The target is holo-[acyl-carrier-protein] synthase from Bifidobacterium scardovii, the enzyme that attaches a phosphopantetheine arm to acyl carrier protein. The site is mostly a face of beta strands, where valines, leucines and serines lie among histidines and a few acidic residues.

Target sequence: MMHGLGHDVVDLAAFASQLTEPGSRMRGLFSPRELRQAVARAAQKNDGEAVHLAAKWAGKEAVLKAWCEALSLAGYELPYTIDDFPWSQVEILDDSHGVPRVVLVSDAQRRFSESMVPLRRSGPASSPRFQWHLSLSHDGPVASAVAVLSSE

The binder is a 68-residue minibinder that lays two helices across this face.

Starting sequence: SPELERLWRRFVKINRRDAARRIRRQRGLDPDAPDPEKDVDQESPEFQRLFGQFLRDAQDVVRQIAAQ

Structure prediction before any mutation:
């Protein structure tokens, strides 16, 4: 069952410019694990970390959109305001095979689990498992991400 | 699967809109206008490249869901 869908597009040049601006707080949008992966990918691909962070940023935005849609369709609101959304706790991380995955941690994990409780109401003896599906790309001037929230 | 077909049709619609919004922004037009696809040449190489990128991401997600 599909609950929500998000798509997001990030301009690479604008993102890189904002990231490198003196006093920029954009690195705070990412967890330490995400920052380390972006550095490692930049070294591996012989490019800059900015393109890899831009792709992760597009992923976070797509996840937020999919989460908001799932709640909105069920008649509920996101448990955050725009200003207090914990971006660094919505991690976009490559697994051991280099496949990007959504990992919710800390407060984001807890509030996500709580927000999904009303969506579990039609389950029989077992609660449905919620799953994230994610695809990222960066090609030419843009990074793009698609996210879907589904349940078994 | 009817569910996957509905998902795909929705991806196509959203990805087309977002490719059009990108082109409008590049041209100094309002990307958030009510009908961003109006006055955008969807046959242009620029549009087709963006749309193709977004559809490949959508295809990957559809394949992940089909495999579960």

All structures and binding outcomes here are computed predictions, not laboratory measurements.

## Variant 1: R49W/Q53I

On the binder's second helix, R49 rests against target P141, while Q53 touches target D139 and hydrogen-bonds to S137 and the V142 backbone. The complex with R49W/Q53I is predicted to be looser than the starting one. W49 spreads over the target's D139–P141 stretch, but I53 keeps only D139, perhaps giving up hydrogen bonds without enough packing in return.

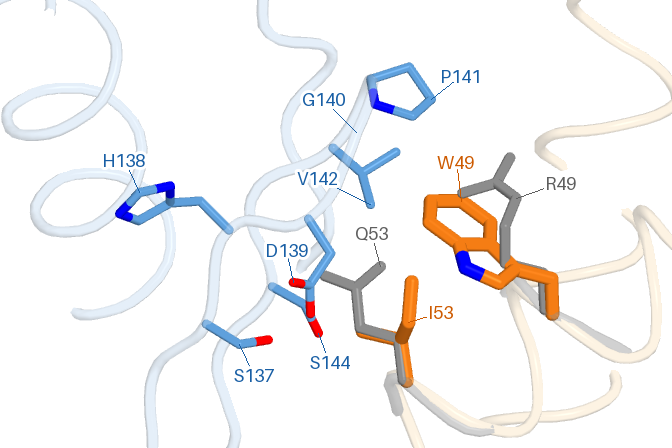
R49W/Q53I, with old side chains gray and new ones orange, beside target S137, D139, P141 and V142 in blue. These views use one predicted model apiece and draw its polar contacts as dashes; the text follows the consensus of the predictions, so the two can differ.

## Variant 2: I14L/Q53F

I14, on the binder's first helix, touches target H7, and Q53 has its hydrogen bonds to target S137 and V142. With I14L/Q53F, the binder is predicted to grip better, and both edits carry forward. L14 still meets H7, while F53 covers target S137, H138, D139, V142 and S144. The broad ring plausibly repays the lost bonds, though neither edit is tested alone.

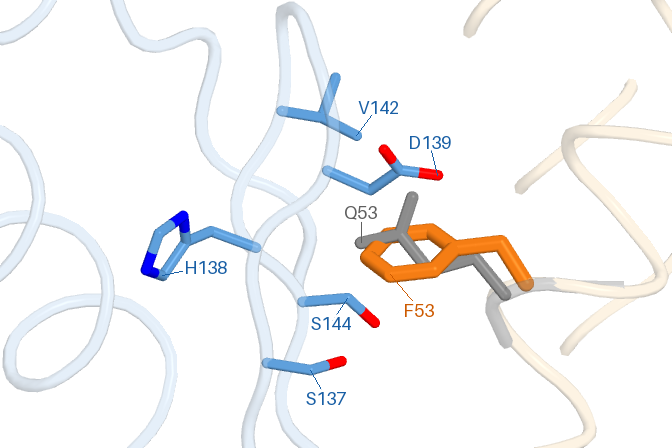
Q53F beside target S137, H138, D139, V142 and S144.

## Variant 3: L14V/A58I

Binder L14 lies against target H7, and A58 only grazes target V146. My read on L14V/A58I is a large predicted loss in affinity against the best design so far. V14 touches target L5 and H7, I58 gains nothing, and binder L7 leaves target V148. The contacts hardly explain so large a drop, but two beta-branched side chains may weaken the helices.

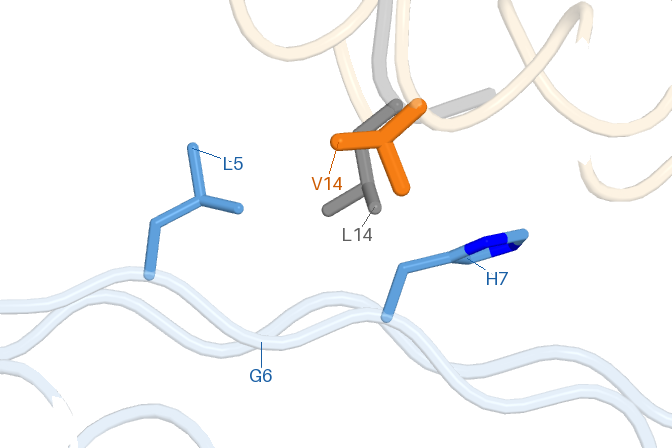
L14V beside target L5, G6 and H7.

## Variant 4: F11A/D57I

Binder F11 covers target L5, V146 and V148, while D57 hydrogen-bonds to target S135 and S137. Introducing F11A/D57I is expected to raise binding, making this the best design so far. A11 keeps only target L5, and I57 lies across target S135, S137, S144, A145 and V146. Burying a carboxylate costs it its water, so this patch may prefer hydrocarbon despite its serines, although the alanine could also contribute.

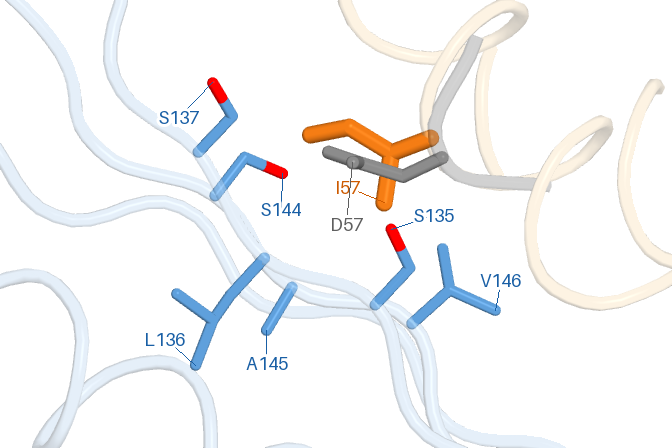
D57I beside target S135, S137, S144, A145 and V146.

## Variant 5: L14K/D18N

Binder L14 now spans target L5, G6 and H7, and D18 hydrogen-bonds to that histidine. Introducing L14K/D18N keeps predicted affinity about the same, and the edits are not retained. N18 preserves the hydrogen bond, while K14 trades some packing for a salt bridge to target E69, apparently an even exchange.

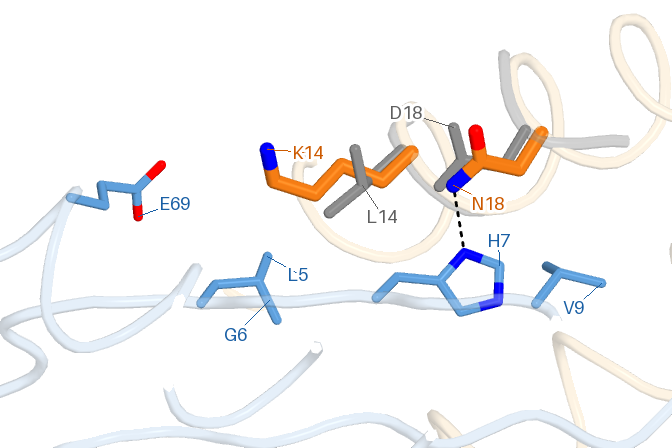
L14K/D18N beside target L5, H7 and E69.

## Variant 6: D18Q/I65L

Binder D18 bonds to target H7, and I65 sits among target M2, H133 and V148. The computed verdict on D18Q/I65L is reduced binding. L65 keeps the same neighbors, but Q18 loses the hydrogen bond, possibly because its longer side chain overshoots.

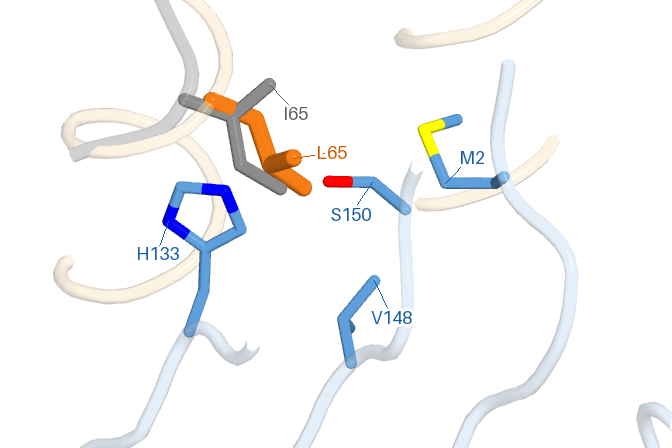
I65L beside target M2, H133 and V148.

## Variant 7: R10I/I57E

Binder R10 touches target L5 and forms a salt bridge with E69, while I57 covers the serine patch. The R10I/I57E complex is predicted to be far looser than with the best design so far. The binder cannot be placed reliably, leaving no contacts to read. Losing the bridge and burying a charge are both plausible causes.

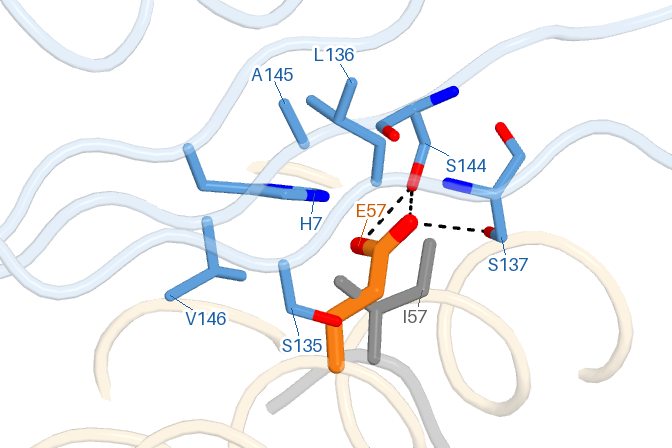
I57E with target S135, S137, S144 and V146.

## Variant 8: F53Y/I57V

Binder F53 and I57, a helical turn apart, share target S137 and S144. With F53Y/I57V, the modelled grip is worse. Y53 touches only target D139, and neither residue reaches S144. The added hydroxyl may keep the ring from seating, while valine offers less bulk.

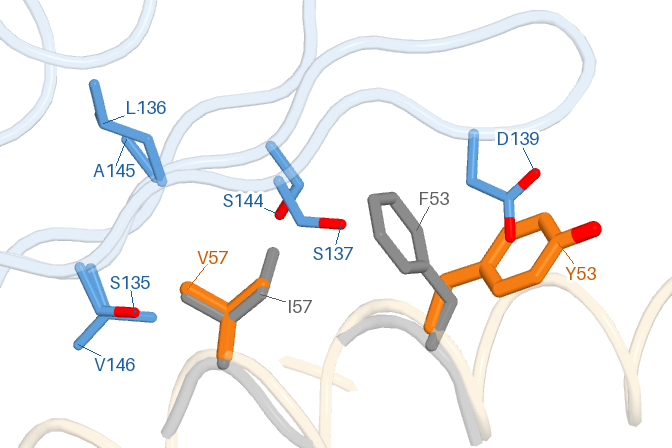
F53Y/I57V beside target S135, S137, D139 and S144.

## Variant 9: D18L/D60E

Binder D18 and D60 hydrogen-bond to target H7 and S135, respectively. I read D18L/D60E as a large loss in predicted affinity. Both new side chains touch the same partners without bonding to them. Leucine has no polar group to offer, and glutamate probably has the wrong reach.

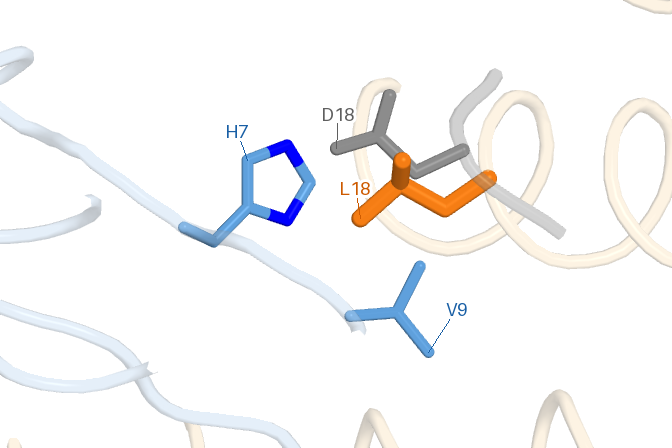
D18L beside target H7 and V9.

## Variant 10: L50Y/Q68K

Binder L50 just brushes target V142, and the terminal Q68 skims target Q131, H133 and S150. Introducing L50Y/Q68K is expected to lower binding sharply. Y50 presses on target P141 and V142, K68 finds no lasting partner, and binder L14 and F54 both leave target H7. The tyrosine may be levering the helices out of position.

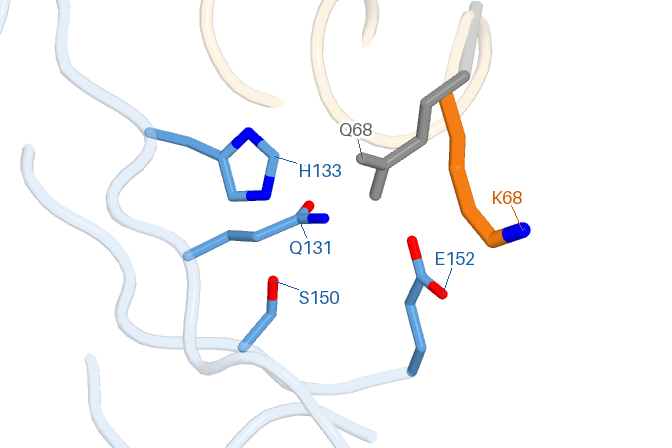
Q68K beside target Q131, H133 and S150.

## Variant 11: F53Q/I65N

Binder F53 covers the area around target V142, while I65 meets target M2, H133 and V148. Introducing F53Q/I65N greatly lowers predicted affinity. No dependable bound arrangement emerges, probably because the second helix loses two hydrophobic footholds at once.

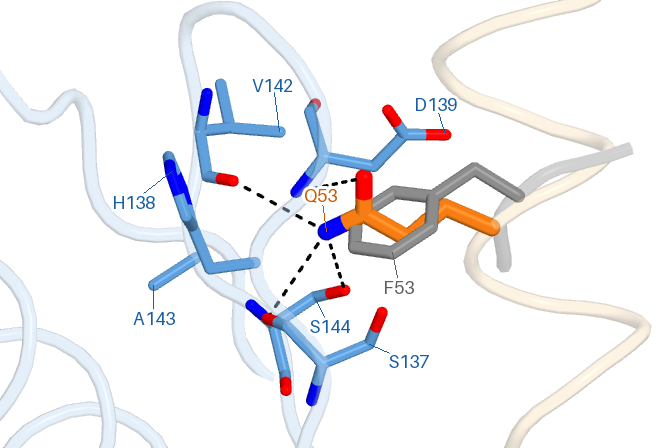
F53Q with target S137, D139, V142 and S144.

## Variant 12: L7V/R22L

Binder L7 contacts target M2, L5 and V148, and R22 pairs with target D11. The predicted verdict on L7V/R22L is weaker binding. The shorter V7 reaches only M2, and L22 cannot form the salt bridge. Either loss could be responsible.

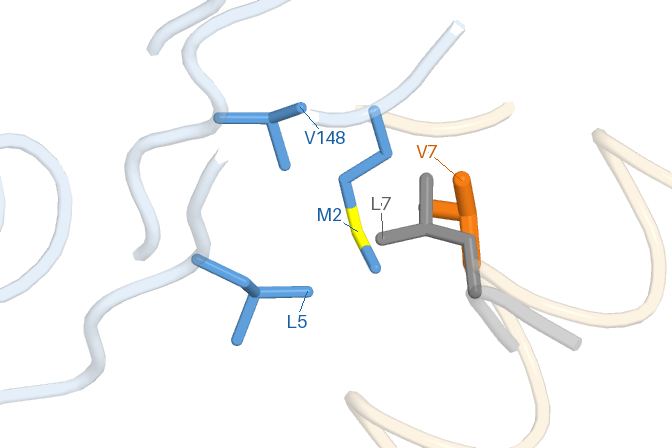
L7V beside target M2, L5 and V148.

## Variant 13: F53R/I57E

Binder F53 and I57 present nonpolar surfaces to target S137 and S144. The F53R/I57E complex is modelled as much looser. Both new residues hydrogen-bond to those serines, while binder R56 loses its salt bridge to target D139. The new bonds probably fail to pay for stripping water from two charges.

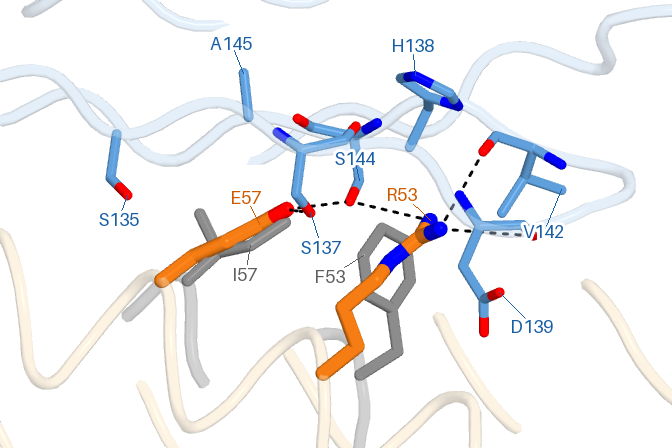
F53R/I57E beside target S137, D139, V142 and S144.

## Variant 14: F53L/Q68S

Binder F53 reaches from target D139 across to S144, whereas Q68 has only glancing contacts near target H133. With F53L/Q68S, the binder is predicted to hold less well. S68 remains marginal and L53 keeps only D139, suggesting that position 53 needs the ring's shape as well as its hydrophobicity.

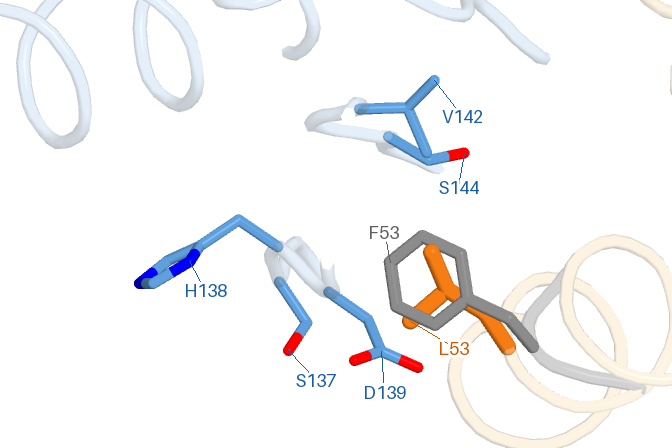
F53L beside target S137, D139, V142 and S144.

## Variant 15: E3M/L50Y

Binder E3 hydrogen-bonds to the backbone of target M2, and L50 lightly touches target V142. My read on E3M/L50Y is a steep fall in computed affinity. M3 keeps its packing but loses the bond. Y50 again meets target P141 and V142 as binder F54 leaves target H7, strengthening the suspicion that tyrosine shifts the binder.

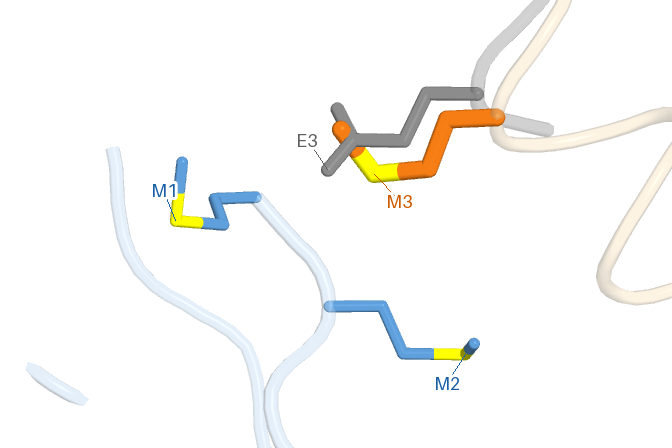
E3M beside target M1 and M2.

## Variant 16: F54T/I65S

Binder F54 lies over target H7, V9 and S144, and I65 over target M2, H133 and V148. Introducing F54T/I65S is expected to lower binding. T54 retains only H7, and S65 scarcely reaches the target, so these small polar residues probably leave both patches underfilled.

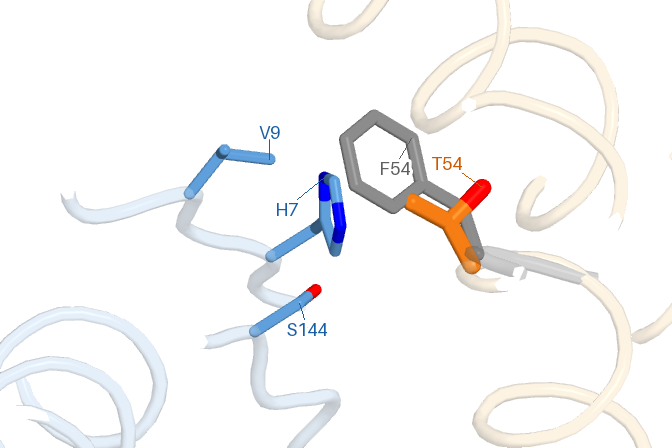
F54T beside target H7, V9 and S144.

## Variant 17: F54I/I57Q

Binder F54 covers target H7 and V9 and shares S144 with I57. Introducing F54I/I57Q cuts predicted affinity substantially. I54 keeps only V9, while Q57 hydrogen-bonds to target S135 but leaves S137 and A145. A polar bond again seems a poor replacement for broad packing.

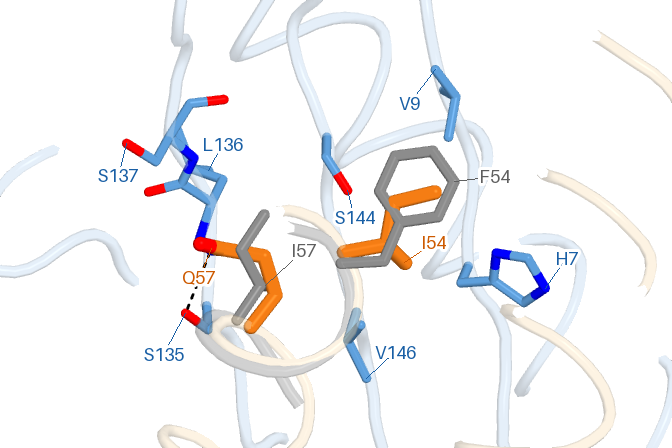
F54I/I57Q beside target H7, V9, S135 and S144.

## Variant 18: F53D/I65Y

Binder F53 lies against target D139 and its neighbors, and I65 against target M2, H133 and V148. The computed verdict on F53D/I65Y is greatly reduced binding. D53 makes almost no contact, plausibly repelled by D139. Y65 hydrogen-bonds to the backbone of target M1 and M2 but gives up V148.

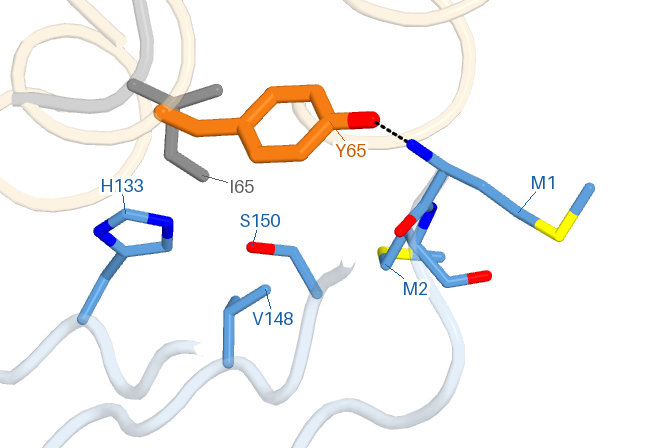
I65Y beside target M1, M2, H133 and V148.

## Variant 19: F54I/D60S

Binder F54 rests on target H7, V9 and S144, while D60 packs against and bonds to target S135. The F54I/D60S complex is predicted to be far looser. S60 keeps the bond without the packing, I54 hardly meets the target, and binder R56 loses target D139. The missing ring is a likely contributor, though it is never changed alone.

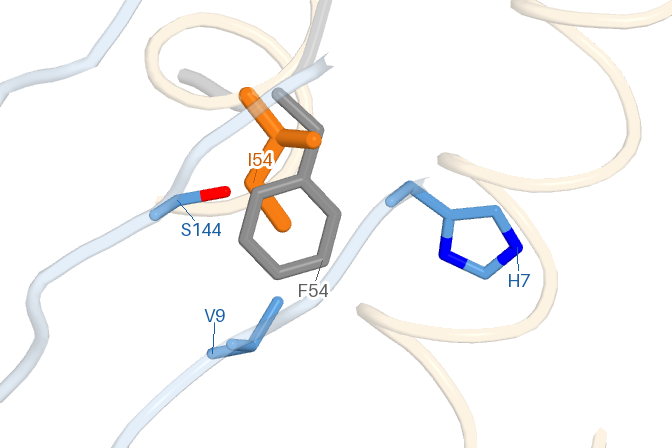
F54I beside target H7, V9 and S144.

## The resulting design

The best design overall is variant 4, carrying F11A/I14L/Q53F/D57I. It is predicted to bind far better than the start, with a confidently modelled interface.

Final sequence: SPELERLWRRAVKLNRRDAARRIRRQRGLDPDAPDPEKDVDQESPEFQRLFGFFLRIAQDVVRQIAAQ

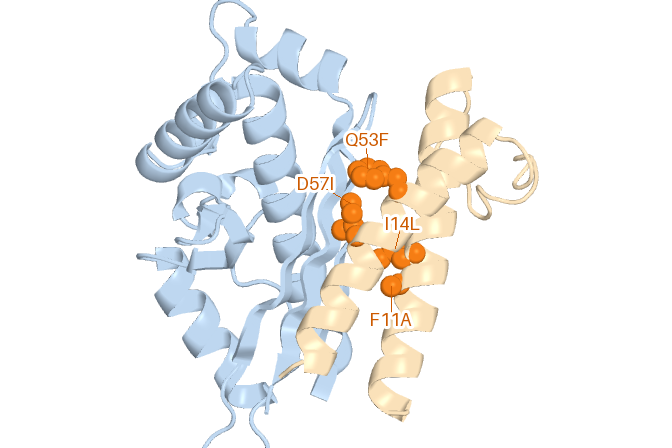
The final complex, with the target pale blue, the binder pale orange and side chains that differ from the start as orange spheres.

## What this target wants

The predictions favor a hydrophobic center on the binder's second helix: phenylalanine at 53 over target S137 and V142, phenylalanine at 54 over target H7 and V9, and isoleucine at 57 across the serines and V146. Aliphatic residues at binder positions 7, 14, 61 and 65 extend that surface, and alanine suffices at 11 alongside I57.

Around this center, they favor polar groups of the right reach. Binder E3, D18 and D60 hydrogen-bond to the target's M2 backbone, H7 and S135, respectively. Binder R10 and R22 pair with target E69 and D11, and binder R49 and R56 with target D139.

Because the edits come in pairs, individual preferences remain inferences. With that caution, the predictions argue against charges at binder positions 53 and 57, even ones that add hydrogen bonds, and against replacing the phenylalanines at 53 and 54, small polar residues at 65, and tyrosine at 50.